Q: On ComFB, the competence protein from Bacillales, one helix presents a phenylalanine that several residues of a nanobody lean on at once. Which sequences are we discussing?
Target, ComFB: MEREYTNVMEEIVVTWVQVLMSGMEYQTFCSCGKCKNDIITLSLNNLPNYYVTTEEGRKRIFGNLNTEENRKWINKRIINAIHVVGQYPKH
Binder, starting nanobody: EVQLQESGGGLVQAGGSLRLSCAASGSSISTYFMGWYRQAPGKQREVVAVILSESFTIYVDSVKGRFTISRDNAKNTVYLQMNSLKPEDTAVYYCNVVRSGRLPPDEWGKGTLVTVSS

In silico complex, binder last:
């Protein structure tokens, strides 16, 4: 199923949460579907959106976001969301 | 449907390097996020690295700075360059597609065994 538009930050966050929640550091936190969605949602609500309608635009946004500063900033927001949801799961 | 074949594993001493390859057929991988996974004896399979675009990569903390995921879309192939290998990197390594918002695929190849001796 293909949309006419894509939020590049959503693609990054969903994938990044999957990577972090599979790592050993966060294995003690709940990783059920609801908790993962709560983590993704909280992260996205605290990160900027980047909607695009073309593959060229999507690649440009990926390139612009892929700096050490931006990766650290995105990672920090996601880790905060993991801790918030992990301490207070709502499942 | 894409078929994936892992290769490049072997026995190597700690501190050594290996380069794994994941050759794809059936479909182009250029539209997919691709990942390397590993499964150590007695453990669950875990993601190691993901490549979302040619330049955007994500790694688990235990391999950051040592492993590099890359892709060559013209060859329909994903690579994992593994440097400064440690005995705890010993595992069967798999590649697969990474789907946003979905569980990992149920189908896995045979993988490629990496053994790191001390």

A: That phenylalanine is target F62. Around it lie the target's E11, I12, T15 and W16 on one side and R58, K59, L65 and N66 on the other. The binder reaches them mostly through CDR2, led by F56, with help from CDR1 and CDR3. Numbers simply count along each chain. Structures and verdicts here all come from computation, not from the bench, so real binding remains unknown.

Q: Take F33T/F56H/G101H on this first baseline. What do the old residues do?

A: F33 packs against target E11 and F62. F56 fills a greasy patch made by target I12, W16, F62 and L65, beside N66, while G101 only grazes V14 and Q18. Predicted binding is reduced, and the baseline stays. The model settles on no trustworthy placement, so new contacts can't be read. Histidine is more polar than phenylalanine, which may suit that patch poorly, but the three replacements can't be separated.

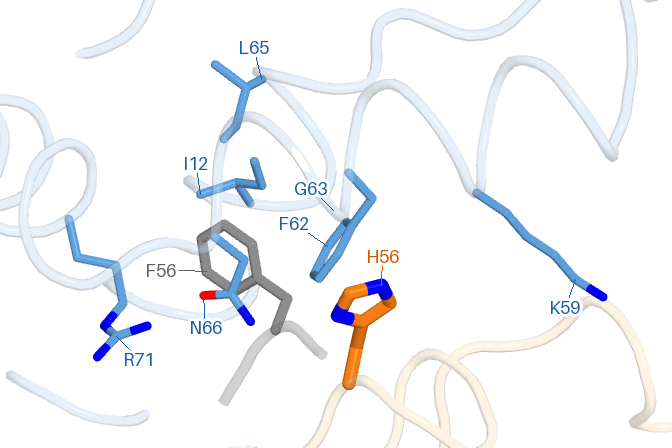
The F56H replacement near target I12, F62, L65 and N66, with the old side chain in gray, the new one in orange and the target's residues in blue. Each close-up shows one of several predicted models, with close polar atoms joined by dashes; the text counts only contacts that most of the models share.

Q: And S53R/S55L/F56D?

A: In the baseline, S53 rests on target F62, S55 makes a backbone hydrogen bond to target N66, and F56 fills the greasy patch. This mutant scores far below the baseline, which is kept. Again the pose is too uncertain to interpret. One likely factor is aspartate's charge, a poor match for the hydrophobic surroundings of F56.

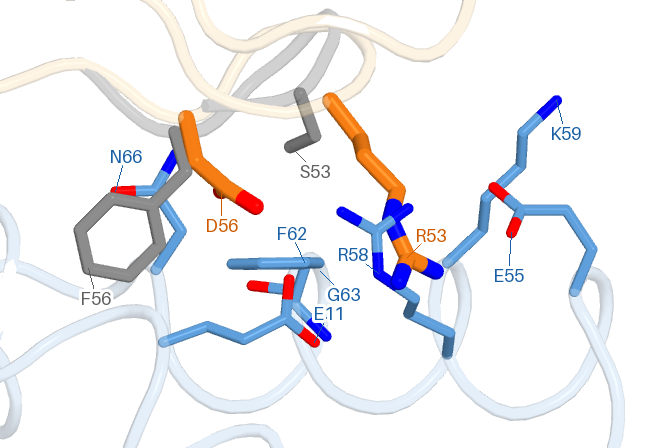
F56D and S53R, laid onto the earlier design's pose, near target R58, K59, F62 and N66.

Q: What about L52Y/S55D/Y59S/G101N?

A: L52 packs on target I12, T15 and F62, and S55 has its backbone bond to N66. Y59 brushes target V19, and G101 brushes V14 and Q18. The combination is computed to be unfavorable, so the baseline holds. No reliable new contacts emerge. Tyrosine is bulkier than leucine and may fit less well at 52, though nothing here isolates it.

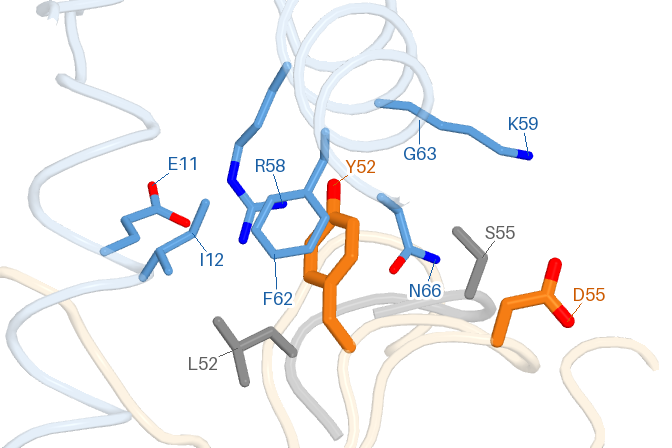
L52Y and S55D near target I12, F62, G63 and N66.

Q: Now L52I/S53Q/S55F/F56E, on the same baseline?

A: The old residues are L52 on target I12, T15 and F62, S53 on F62, S55 bonded through its backbone to N66, and F56 in the greasy patch. The mutant is predicted to impair binding severely and is dropped. Its placement can't be trusted either. Glutamate at 56, like aspartate, would bring charge to a hydrophobic spot, a plausible part of the cost.

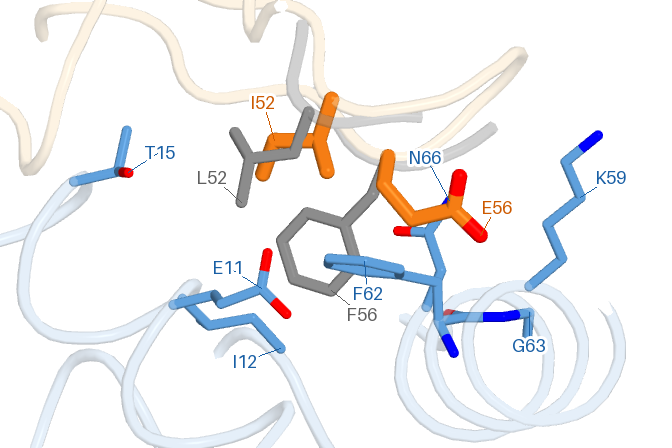
F56E and L52I, laid onto the earlier design's pose, near target I12, T15, F62 and N66.

Q: Next, S53D/R99Y/S100G?

A: S53 touches target F62, R99 grazes Q18, and S100 grazes E11 and V14. Predicted binding is improved, and this mutant becomes the baseline. D53 keeps F62 and adds a hydrogen bond to target N66. Y99 finds no steady partner, and G100 only skims E11. Elsewhere, T31 packs on target E55 and bonds to R58 through its backbone, and D61 reaches G23, while S55 loses its backbone bond to N66 and F56 loses L65. Aspartate's added polar contact may help, but the credit is shared.

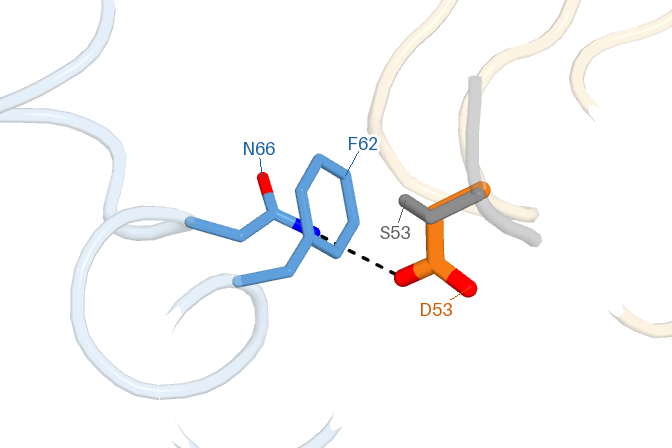
S53D, with the old binder laid onto the new pose, near target F62 and N66.

Q: From there, L52I/D53G/S55I/G100H?

A: L52 now packs on target I12 and F62, D53 touches F62 and bonds to N66, S55 also bonds to N66, and G100 skims E11. The mutant scores far below the baseline and is set aside. The pose shifts: I52 packs on target T15 and F62, G53 barely meets F62, I55 bonds to N66 only through its backbone, and H100 packs on V14. E54 gains a salt bridge with K59 and F56 regains L65, but the new T31 and D61 contacts vanish. Glycine and isoleucine can't replace the polar side-chain bonds to N66, which may matter.

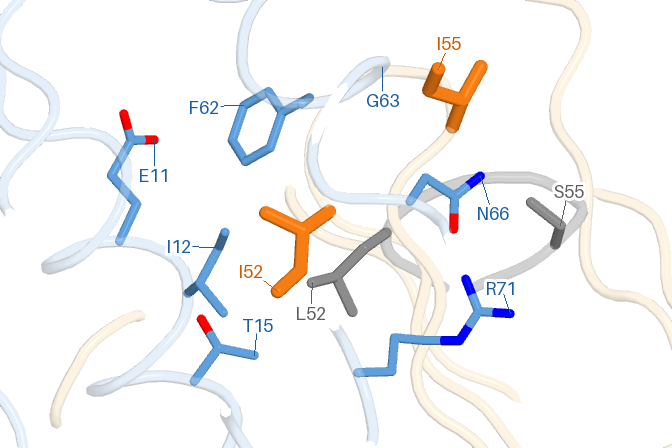
L52I and S55I near target I12, T15, F62 and N66.

Q: F33T returns, this time alone. What is F33 doing?

A: It packs on target E11, T15 and F62. Alone, the replacement is predicted to improve binding, and it is carried forward. T33 hydrogen-bonds to target E11 and packs on T15. As the pose shifts, V47 meets Q18, and L52 meets E11 and gains a backbone bond to R58; T31 loses E55 and R58, and D53 loses N66. A small polar side chain probably suits the acidic E11 better than a large ring does.

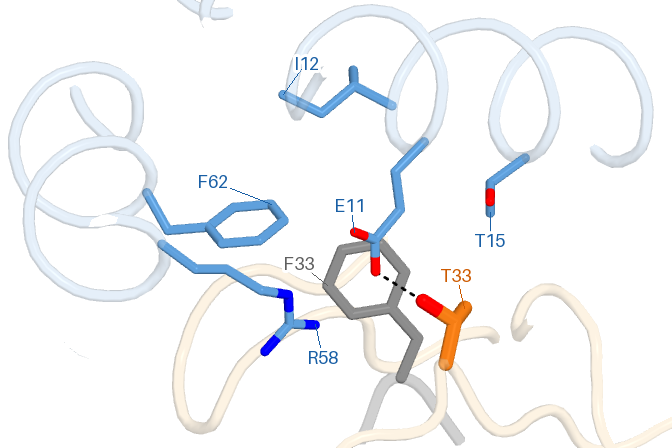
F33T near target E11, T15 and F62.

Q: And D53E on its own?

A: D53 packs on target F62, uncomfortably close to the like-charged E55. Predicted binding is reduced, so D53 stays. E53 remains near E55, yet it forms a salt bridge with target R58 and packs on K59 and F62. Neighboring E54 also picks up K59, F62 and G63. In exchange, L52 loses T15 and its backbone bond to R58, and T57 loses its backbone bond to R71. The longer side chain may disturb its neighbors more than its salt bridge repays.

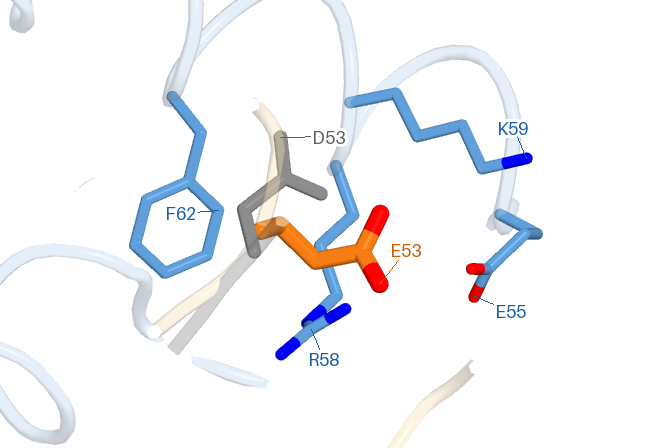
D53E near target E55, R58, K59 and F62.

Q: How about Y32M/D53S/I58E/Y99F?

A: Y32 has no steady partner. D53 sits on target F62 near E55, I58 packs on W16 and V19, and Y99 bonds to E10 while packing on E11 and V14. The set is computed to be unfavorable, and the baseline stays. M32 grazes target R58, S53 barely meets F62, and F99 packs on T6, E10, E11 and V14. E58 keeps W16 and V19 and adds a salt bridge with R71. Y37 gains Q18 and L52 gains W16, while F56 loses L65. Charge beside W16 and V19 may cost more than that salt bridge returns.

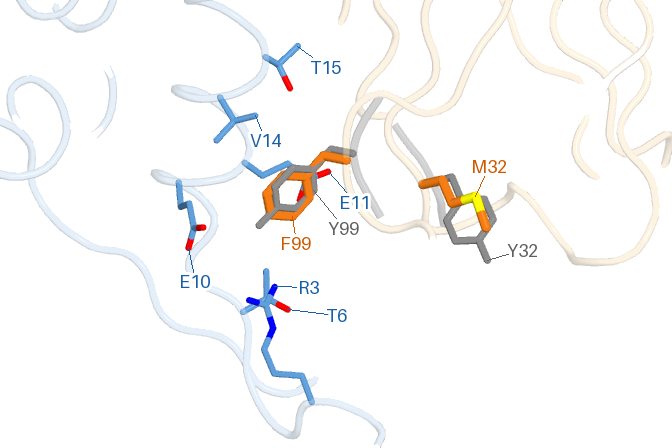
Y99F and Y32M near target T6, E10, E11 and V14.

Q: V50P/L52P/E54Q/Y99V?

A: V50 packs on target T15. L52 packs on E11, I12, T15 and F62, with a backbone bond to R58. E54 skims K59, and Y99 holds E10, E11 and V14. This mutant scores far below the baseline, which remains. The model offers no dependable pose. Proline is rigid, so two of them may well disrupt CDR2, though the other replacements also contribute unknowns.

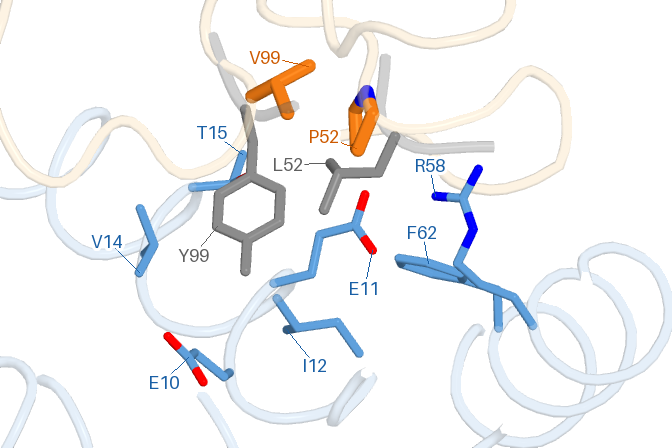
L52P and Y99V near target E10, E11, I12 and F62.

Q: Then Y32K/T33I/V98L/P104N?

A: Y32 and P104 touch nothing steadily, T33 bonds to target E11 and packs on T15, and V98 packs on T15. Predicted binding is improved, and this becomes the baseline. I33 packs on E11, L98 skims T15 and Q18, and K32 and N104 stay without steady contacts. D53 and E54 both gain salt bridges with target K59, and the S55 side chain bonds to G63's backbone. V47 loses Q18, and Y99 loses E10 and E11. The new opposite-charge pairs are a likely help, but no single replacement earns the credit.

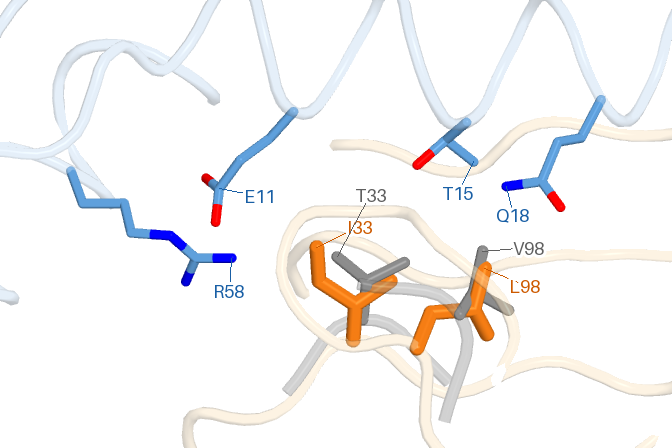
T33I and V98L near target E11, T15 and Q18.

Q: S28T/I29L/I58L?

A: S28 and I29 have no steady contacts, while I58 packs on target T15, W16 and V19. Predicted binding is essentially unchanged, and the baseline is retained. T28 and L29 still touch nothing steadily; L58 keeps T15 and W16 but loses V19. Leucine is about as large and greasy as isoleucine, which could explain the tolerance.

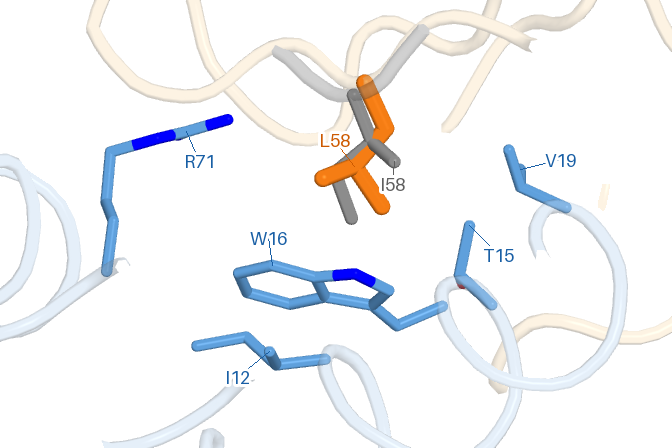
I58L near target T15, W16 and V19.

Q: And I58F alone?

A: The same I58 contacts are at stake: target T15, W16 and V19. This replacement is predicted to impair binding badly, so I58 stays. F58 holds W16 and V19 but loses T15. S55 drops its bond to G63's backbone, and F56 drops W16. The larger ring probably crowds this spot.

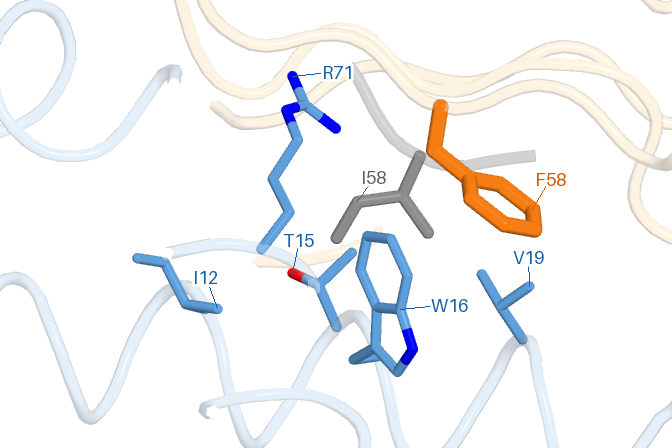
I58F near target T15, W16 and V19.

Q: D53R/S55I/Y59N/G101F?

A: D53 pairs with target K59 and packs on F62, still near E55. S55 bonds to G63's backbone and, through its own backbone, to N66. Y59 brushes V19, and G101 makes a backbone bond to Q18. The mutant scores far below the baseline and is discarded, without a pose worth reading. Arginine puts positive charge where aspartate pairs with positive K59, one plausible problem among four replacements.

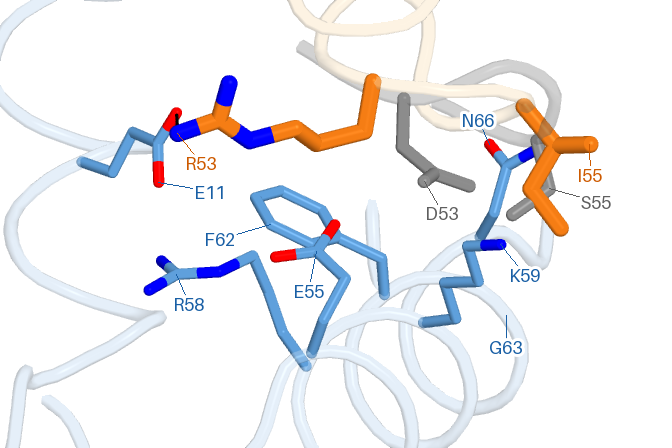
D53R and S55I near target E55, K59, F62 and G63.

Q: I33N/L52I/I58E/G101S?

A: I33 packs on target E11, L52 on E11, I12, T15 and F62 with its backbone bond to R58, and I58 on T15, W16 and V19; G101 bonds to Q18 through its backbone. Predicted binding is greatly reduced, and the baseline stands. N33 bonds to and packs on E11. I52 loses I12 and the R58 bond, E58 loses T15, and S101 has no steady contact. V50 gains V19, but S55 loses G63 and T57 loses R71. Charge at 58 is again a reasonable suspect, not an isolated cause.

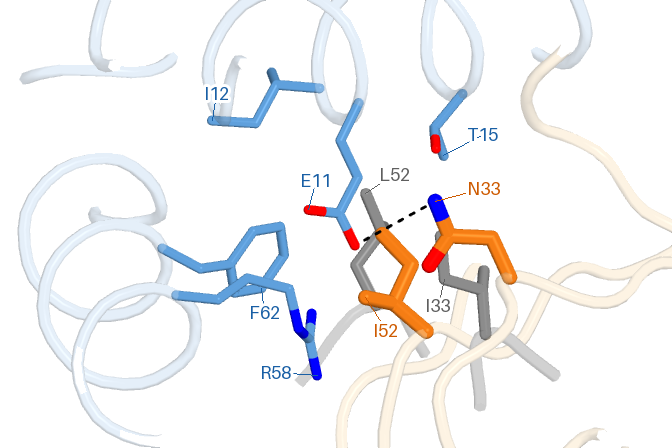
L52I and I33N near target E11, I12, T15 and F62.

Q: T31K/D53Y/S55H/G100F?

A: T31 packs on target E55, D53 pairs with K59 and packs on F62, S55 bonds to G63 and N66, and G100 skims E11 and V14. The mutant scores below the baseline, which is kept. K31 still packs on E55. Y53 bonds to E55 and packs on it, R58, K59 and F62; H55 keeps only the backbone bond to N66; F100 packs on E10 and E11. The backbone bonds from L52 to R58 and G101 to Q18 disappear. Tyrosine covers more surface but lacks the charge to pair with K59, perhaps part of the loss.

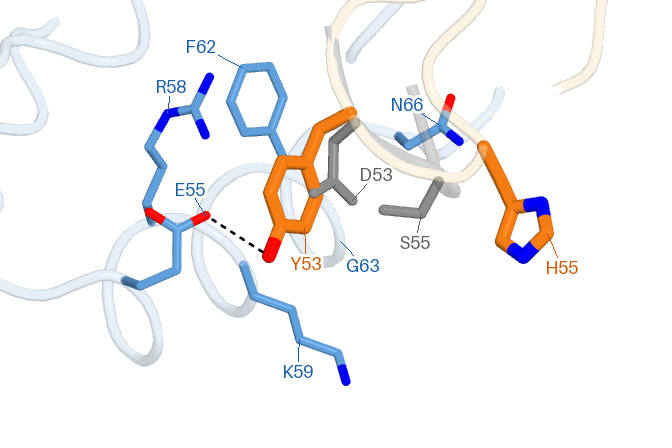
D53Y and S55H near target E55, K59, F62 and G63.

Q: L52W/D53M/G101V?

A: L52 packs on target E11, I12, T15 and F62 and bonds to R58 through its backbone, D53 pairs with K59 and packs on F62, and G101 has its backbone bond to Q18. The trio is computed to be strongly unfavorable and goes no further. W52 keeps I12, T15 and F62 but loses E11 and R58. M53 packs on K59 and F62, and V101 on E10 and V14. T31 gains a backbone bond to R58 and S55 one from its side chain to N66, while E54 loses K59 and S55 loses G63. Methionine is uncharged, so it can't replace the salt bridge with K59, a possible contributor.

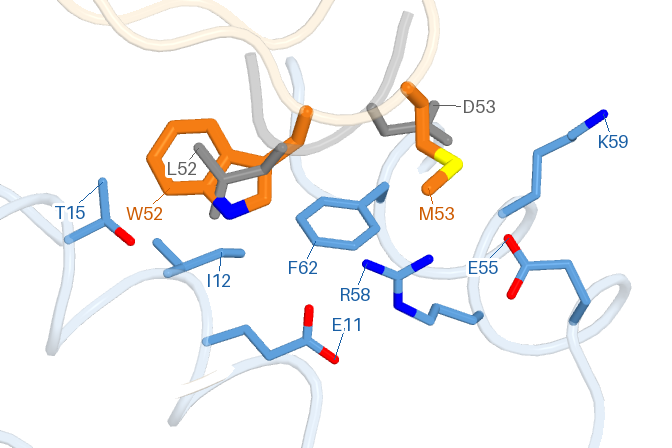
L52W and D53M near target E11, I12, K59 and F62.

Q: L52W/F56W/I58L?

A: L52 and D53 are as just described for the baseline; F56 packs on target I12, W16, F62, L65, N66 and R71, and I58 on T15, W16 and V19. Predicted binding falls sharply, leaving the baseline in place. W52 loses E11 and the R58 bond, W56 keeps every F56 contact, and L58 loses T15. T31 gains R58, S55 gains N66 and V60 gains S22, but D53 loses both K59 and F62. The bulk of two tryptophans may push CDR2 out of place, though their shares can't be divided.

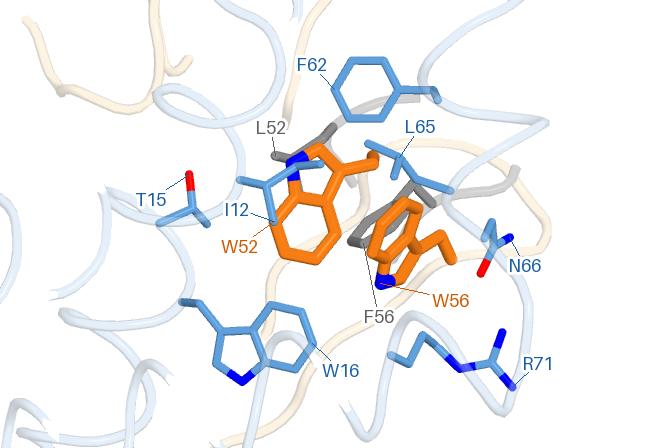
F56W and L52W near target I12, W16, F62 and L65.

Q: K32S/D53S/I58L/L98R?

A: K32 has no steady contact, D53 pairs with target K59 and packs on F62, I58 packs on T15, W16 and V19, and L98 skims T15 and Q18. The mutant scores about level with the baseline, which is not replaced. S32 grazes R58, S53 keeps F62, L58 keeps T15 and W16, and R98 bonds to T15. Y37 gains Q18 and L103 gains V14, while E54 loses K59, D61 moves away from like-charged E25, and G101 loses Q18. Gains and losses may roughly cancel.

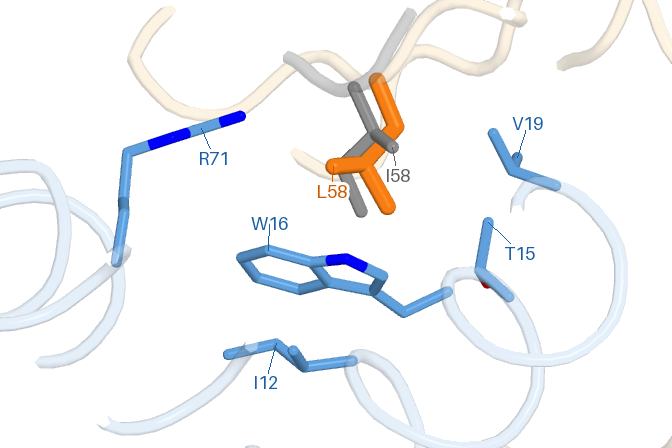
I58L near target T15, W16 and V19.

Q: Which design ends up best?

A: The baseline set by Y32K/T33I/V98L/P104N, which also carries S53D, R99Y and S100G. It is predicted to bind far better than the starting nanobody, with a confident modelled interface.
Final design: EVQLQESGGGLVQAGGSLRLSCAASGSSISTKIMGWYRQAPGKQREVVAVILDESFTIYVDSVKGRFTISRDNAKNTVYLQMNSLKPEDTAVYYCNVLYGGRLNPDEWGKGTLVTVSS

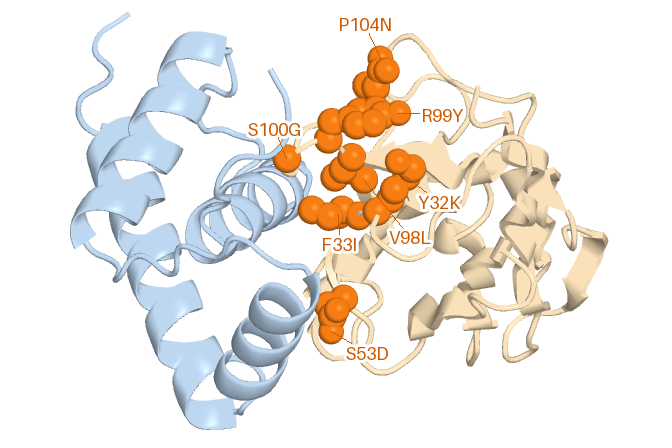
The whole final complex, with the target in pale blue, the binder in pale orange and the side chains that differ from the start as orange spheres.

Q: So what does this target want from a binder?

A: The predictions favor a greasy CDR2 core with polar, acidic edges. At 56, phenylalanine fits among target I12, W16, F62 and L65; mutants with acids, histidine or tryptophan there all score lower, always alongside other replacements. At 52, leucine is favored: isoleucine, tyrosine, tryptophan and proline appear only in losing combinations. At 58, isoleucine or leucine serves, phenylalanine alone is strongly unfavorable, and glutamate is suspect.

At 53, aspartate can pair with target K59, and lengthening it to glutamate is unfavorable on its own. Serine appears in one mutant that matches the baseline, so the acid looks useful rather than essential. Serine at 55 can bond to N66 and G63, and no mutant replacing it scores higher. At 33, threonine beats phenylalanine when tested alone, and isoleucine sits in the best design, so a modest side chain beside E11 seems enough. Glycine at 101 is best left alone, since every mutant changing it scores lower, though never in isolation. Above all, avoid charge in the greasy patch, extra bulk at 58, and positive charge at 53 facing K59.